Researcher: The target is a beta/gamma crystallin 'Greek key' domain-containing protein from an Acidobacteriota bacterium, possibly just one domain. Its site is mostly loops and strands, and the binder is an antibody Fv.

Target: MDGGRQAKLSWKKVAFLLGAAVGLGFALPAHTPTSNQLYVYEHINYGGAYIRWDGIRDISDLRSYNTGALGTPNWNDRISSFKVGSDLKVIFYEHINYKGASWTVTGPASIPSLVPNGWNDRASSLRTVPK

Starting binder: VH: EVQLQESGPSLVKPSQTLSLTCSVTGDSITKGDWSWIRKFPGNKLEYMGYIAVDGGTNYHPSLKSRISITRDTSKNQHYLQLSSVTTEDTATYYCANDDQYYWGEGTLVTVSA VL: DIVLTQSPATLSVTPGDSVSLSCRASQSLRSFLHWYQQKSHESPRLLIKYAKTLLSGIPSRFSGSGSGTDFTLSINSVETEDFGMYFCQQLARRPFTFGGGTKLEIK

Modeller: None of these binders has been made or assayed, so all structures and outcomes are predictions. Numbering is sequential along each chain. HC and LC mark the binder's heavy and light chains, and untagged residues are the target's. The heavy chain faces R57, S60 and Y65, while the light chain covers I56, D87 and P130. Each mutant is compared with the template, the best design so far.

Researcher: HC D98 forms a salt bridge with R57, LC S31 hydrogen-bonds to D87, and LC F32 lies against N36, I56, D87, L88 and P130. What does HC D98N + LC S31R + LC F32Y do?

Modeller: Predicted binding is far weaker. No reliable pose emerges, and no single substitution can be blamed.

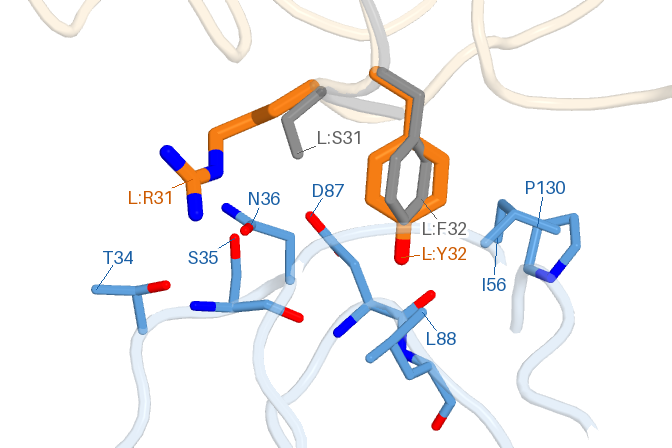
LC F32Y + LC S31R overlaid on the earlier pose near I56 and D87, with old side chains gray, new ones orange and target residues blue. In every panel, a dashed line is a polar contact in that particular model; the text goes by what most predictions agree on, which may be fewer bonds.

Researcher: And HC Q100E + LC R30Y? HC Q100 has no stable contact, while LC R30 pairs with D87 but sits near positive K131.

Modeller: It comes out ahead in the prediction and becomes the template. LC Y30 rests against D87, P130 and K131, hydrogen-bonding to the K131 backbone. HC E100 makes no lasting contact, and the pose shifts, costing HC D98 its salt bridge. Relieved repulsion may help, though neither substitution is isolated.

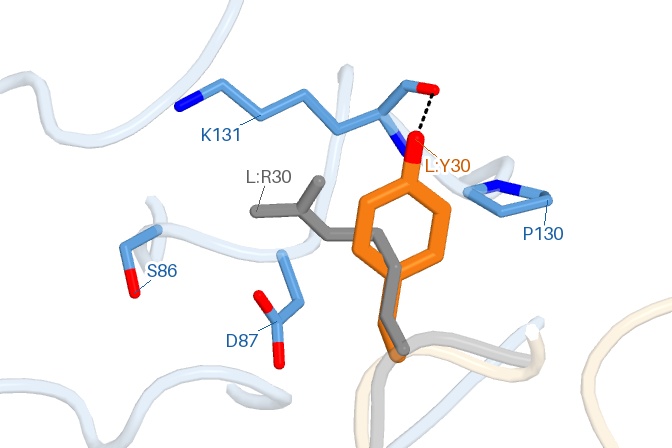
LC R30Y beside D87, P130 and K131.

Researcher: HC D33 pairs with R57, LC S31 bonds to S35 and D87, and LC R94 pairs with D58. What about HC D33E + LC S31L + LC R94A?

Modeller: The calculation strongly disfavors it and gives no trustworthy pose. Disturbing several polar contacts together is a plausible cause.

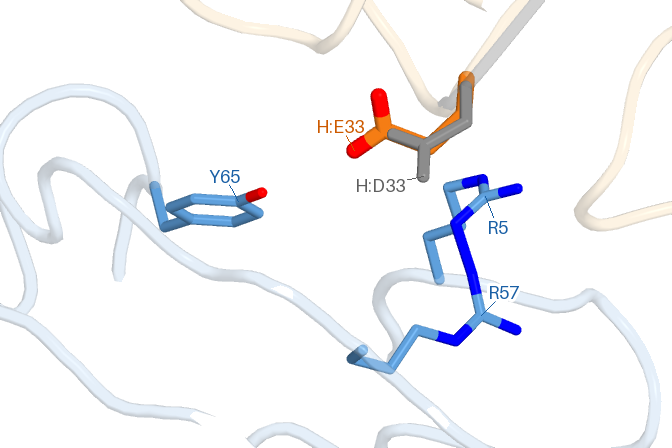
HC D33E overlaid on the earlier pose near R5, R57 and Y65.

Researcher: How does HC G32W + HC D99F + LC F32M fare? HC G32 has no regular partner, HC D99 pairs with R57, and LC F32 covers the patch around I56.

Modeller: It is predicted to bind worse. HC W32 reaches R5, but HC F99 only grazes target D54, and LC M32 loses N36, G55 and P130. The lost salt bridge and packing probably outweigh the gain.

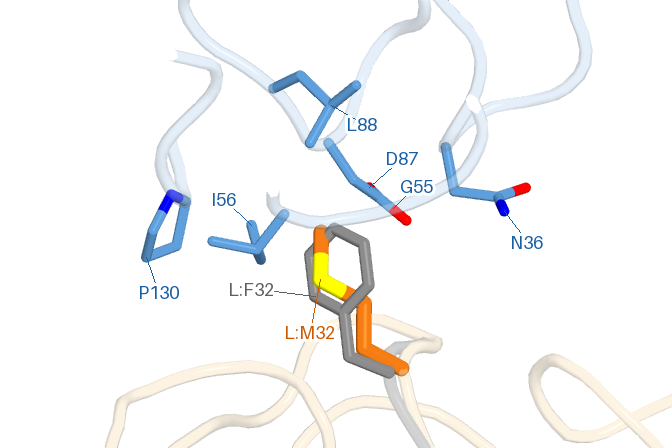
LC F32M with I56, D87, L88 and P130.

Researcher: And HC G32E + LC S31K + LC A92M? The glycine is unengaged, the serine bonds to S35 and D87, and the alanine brushes I56 and P130.

Modeller: It is computed to be very unfavorable, with a pose too uncertain to show why.

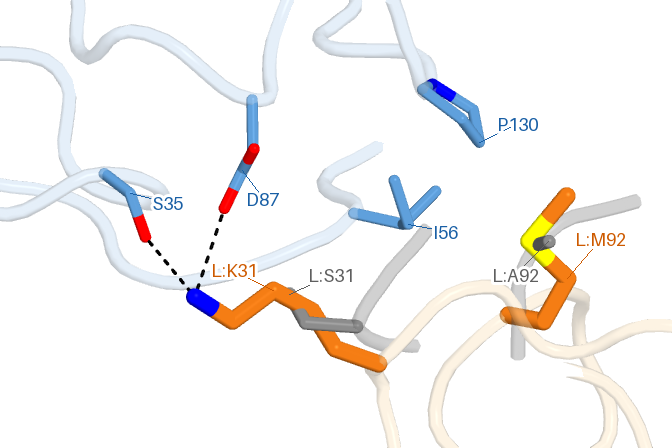
LC S31K + LC A92M with S35, I56, D87 and P130.

Researcher: HC G32L + HC Y50L + LC S31A changes the same glycine and serine, plus a tyrosine that skims D58. What happens?

Modeller: It comes out far behind in the prediction, without a dependable pose. Alanine cannot keep serine's side-chain hydrogen bonds, which may contribute.

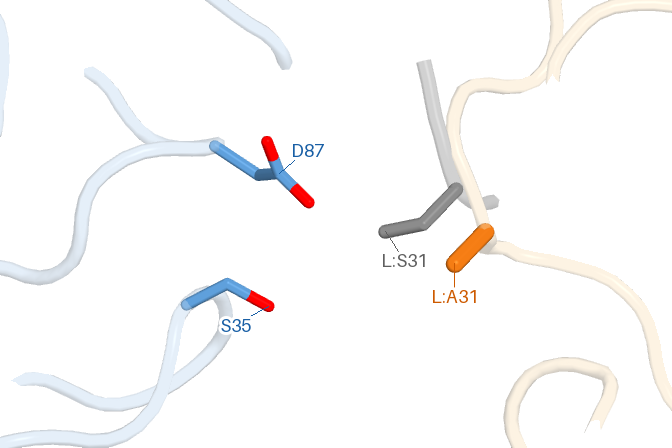
LC S31A with S35 and D87.

Researcher: HC D54 hydrogen-bonds to the S60 side chain and the backbone of S60 and D61. What of HC D54H alone?

Modeller: Predicted binding is much weaker. Histidine touches both residues and still bonds to S60, but the backbone bonds disappear. The pose shifts, and HC D33 loses its salt bridge to R57. This loop seems to need a compact carboxylate.

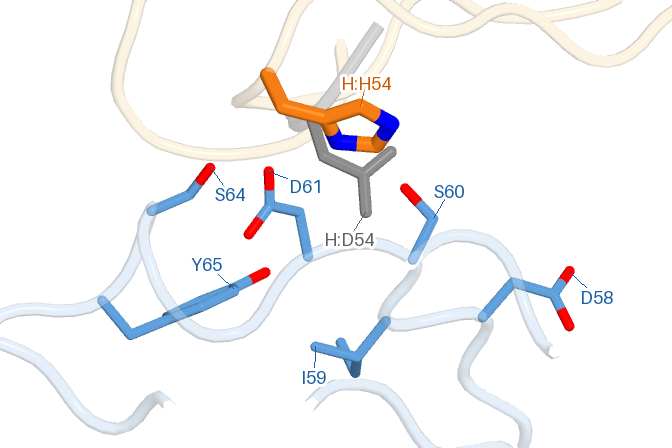
HC D54H with S60, D61 and Y65.

Researcher: LC Y50 lies against target N36, D54 and G55. How about LC Y50T?

Modeller: It is strongly disfavored by the calculation, and no credible pose remains. Threonine is probably too short to replace the ring.

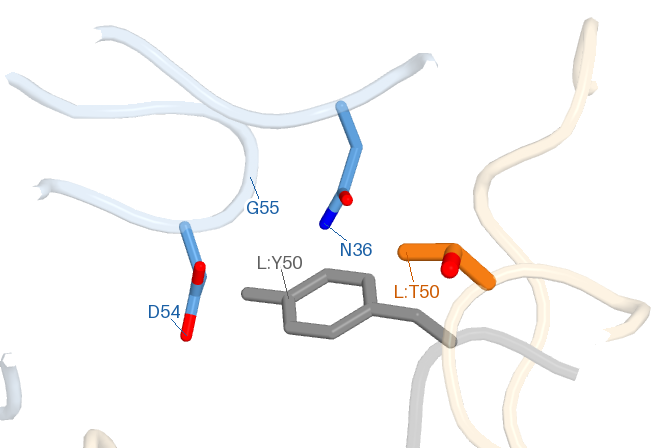
LC Y50T with target N36, D54 and G55.

Researcher: And HC D54N, at the aspartate that holds S60 and D61?

Modeller: It is predicted to bind far worse. Asparagine bonds to S60 but, like histidine, loses the backbone bonds. Since its size matches aspartate's, the charged hydrogen-bond acceptor is probably what matters.

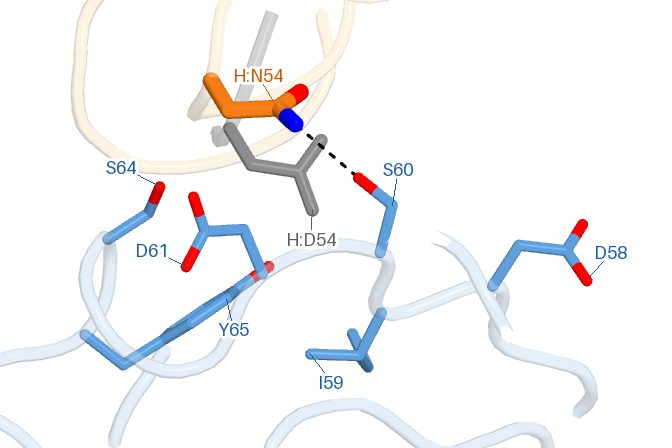
HC D54N with S60, D61 and Y65.

Researcher: What about HC D98W + LC Y50N? The aspartate now lacks a steady partner, and the tyrosine covers target N36, D54 and G55.

Modeller: It falls far behind in the prediction, with no settled pose. That fits a need for the LC Y50 ring, although the tryptophan could also hurt.

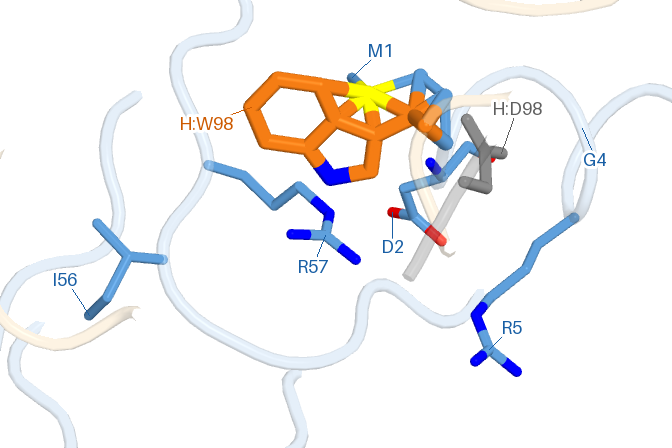
HC D98W with R5, I56 and R57.

Researcher: HC Y50 only skims D58. What does HC Y50H do?

Modeller: It is favored by the calculation and carried forward. Histidine has no persistent contact, but the pose shifts so that HC N58 hydrogen-bonds to target D58 and HC D54 presses against D61. The benefit looks indirect.

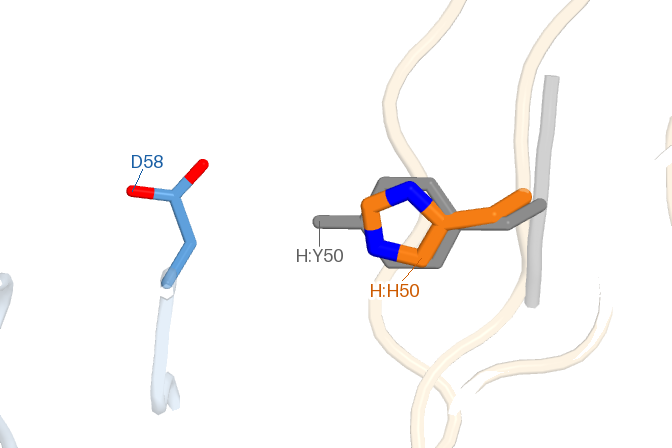
HC Y50H with D58.

Researcher: And HC K31S + HC D98N + LC Y30R? The lysine is unengaged, the aspartate grazes R57, and the tyrosine contacts D87, P130 and K131.

Modeller: Predicted binding is far weaker. The pose shifts, though neither heavy-chain position changes its contacts. LC R30 regains the D87 salt bridge but loses P130 and the backbone bond, and its charge beside K131 may add to the cost.

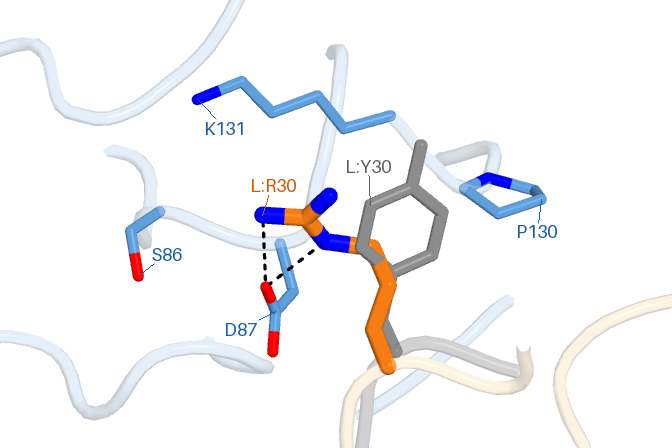
LC Y30R with D87, P130 and K131.

Researcher: HC D99 pairs with R57, LC R94 pairs with D58, and LC F32 covers the I56 patch. How does HC D99Q + LC F32S + LC R94M fare?

Modeller: It is computed to be highly unfavorable and cannot be placed reliably. Losing the salt bridges and the ring together presumably removes too much.

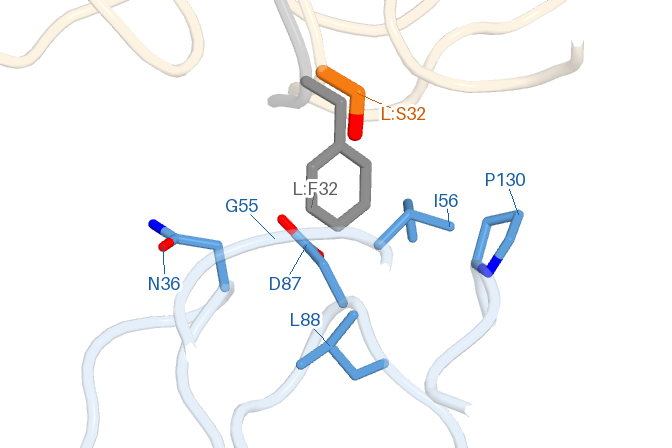
LC F32S overlaid on the earlier pose near I56, L88 and P130.

Researcher: What of LC L29I + LC Y30L + LC S31R? LC L29 has no stable contact, LC Y30 meets D87, P130 and K131, and LC S31 bonds to S35 and D87.

Modeller: Predicted binding is stronger, making this the template. LC I29 stays unengaged, LC L30 keeps the packing without the backbone bond, and LC R31 forms a salt bridge with D87. That pairing may help, but the earlier mutant containing LC S31R shows that it guarantees nothing.

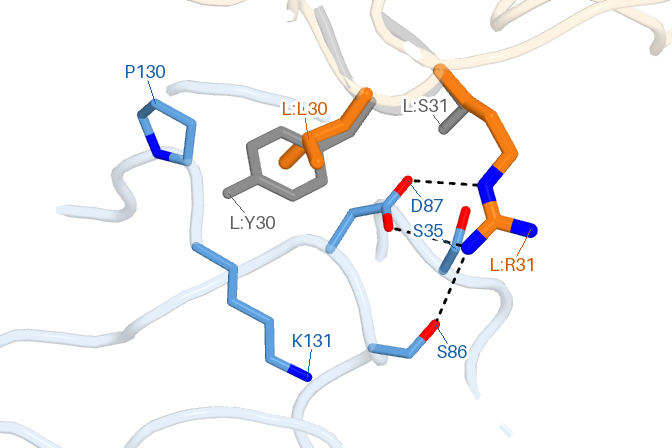
LC Y30L + LC S31R with S35, D87, P130 and K131.

Researcher: And LC R31K + LC F32I + LC Y50N, changing that D87 partner and the rings over I56 and G55?

Modeller: It is predicted to bind much worse. LC K31 keeps the salt bridge and adds a backbone hydrogen bond to D87, and LC N50 bonds to N36. However, LC I32 merely brushes I56 and D87, and LC L30 loses K131. The new polar bonds apparently cannot replace broad packing.

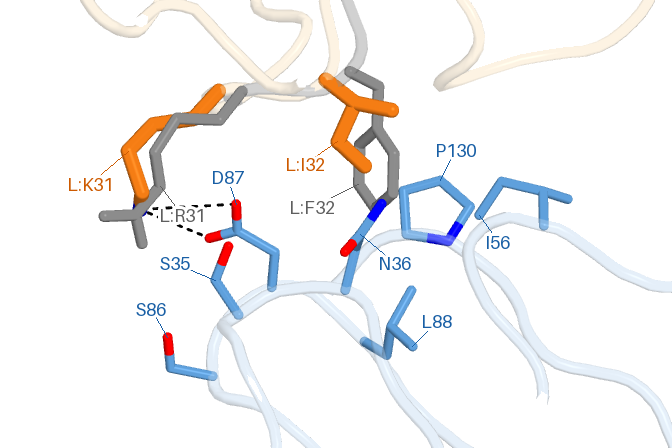
LC F32I + LC R31K with I56, D87 and P130.

Researcher: HC K31 now lies against the similarly charged R5, and LC L30 against D87, P130 and K131. What about HC K31S + LC L30Y?

Modeller: It comes out behind in the prediction. Tyrosine restores the K131 backbone bond and LC R31 gains S35, but HC S31 hardly reaches R5. Lost lysine packing may matter, though the contacts do not settle it.

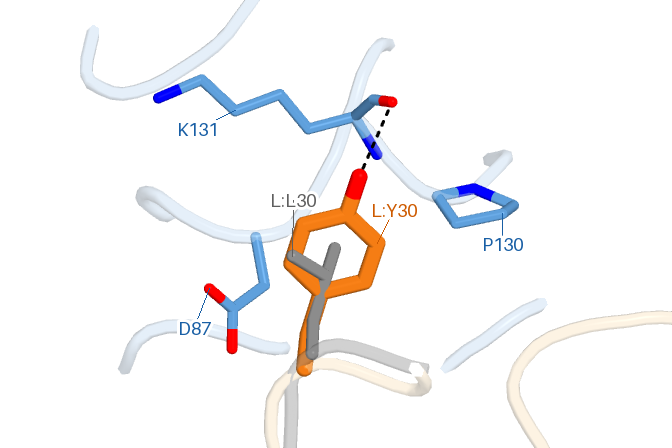
LC L30Y with D87, P130 and K131.

Researcher: How about HC D98N + LC L91W + LC A92H? The aspartate grazes R57, the leucine I56, and the alanine I56 and P130.

Modeller: The calculation strongly disfavors it. LC H92 settles against P130, while the other two still only graze their partners. The pose shifts, LC L30 loses P130, and HC D27 loses a salt bridge with R5. Added bulk may displace the binder.

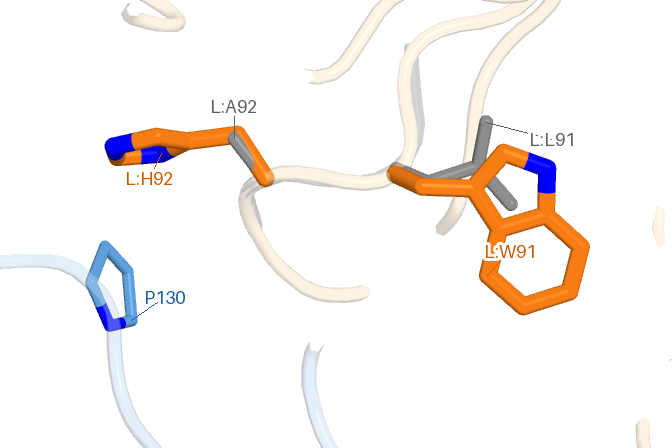
LC A92H + LC L91W near P130, with the old binder overlaid on the new pose.

Researcher: Which design is best overall?

Modeller: The one carrying HC Y50H + HC Q100E + LC L29I + LC R30L + LC S31R. It is predicted to bind far better than the start, with a confidently modelled interface.

Final binder: VH: EVQLQESGPSLVKPSQTLSLTCSVTGDSITKGDWSWIRKFPGNKLEYMGHIAVDGGTNYHPSLKSRISITRDTSKNQHYLQLSSVTTEDTATYYCANDDEYYWGEGTLVTVSA VL: DIVLTQSPATLSVTPGDSVSLSCRASQSILRFLHWYQQKSHESPRLLIKYAKTLLSGIPSRFSGSGSGTDFTLSINSVETEDFGMYFCQQLARRPFTFGGGTKLEIK

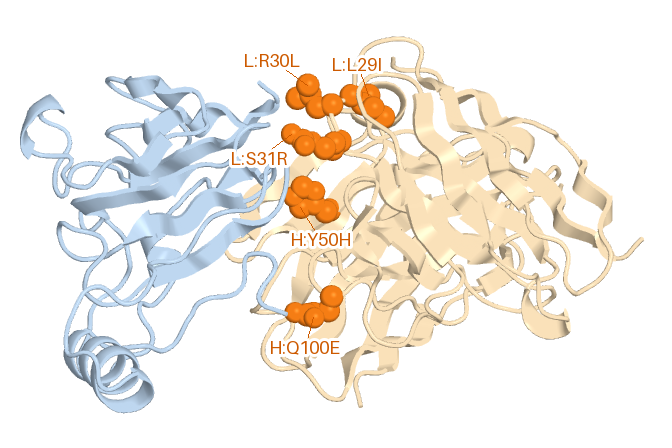
The final complex, with the target pale blue, the binder pale orange and side chains that differ from the start as orange spheres.

Researcher: What does this target want from a binder?

Modeller: The predictions favor aspartate at HC 54 for the S60 and D61 backbone, and aromatic rings at LC Y50 over G55 and LC F32 over I56, L88 and P130. They also favor complementary charges, with HC D33 and HC D99 at R57, HC D27 at R5, LC R94 at D58 and LC R31 at D87. An uncharged packing residue appears to suit LC 30, and histidine suits HC 50. Only HC 54, HC 50 and LC 50 are probed by single substitutions, so the rest is less certain. The predictions argue against neutralizing HC D54 or shrinking the light-chain rings, and more tentatively against positive charge beside K131 or added bulk at LC 91 and LC 92.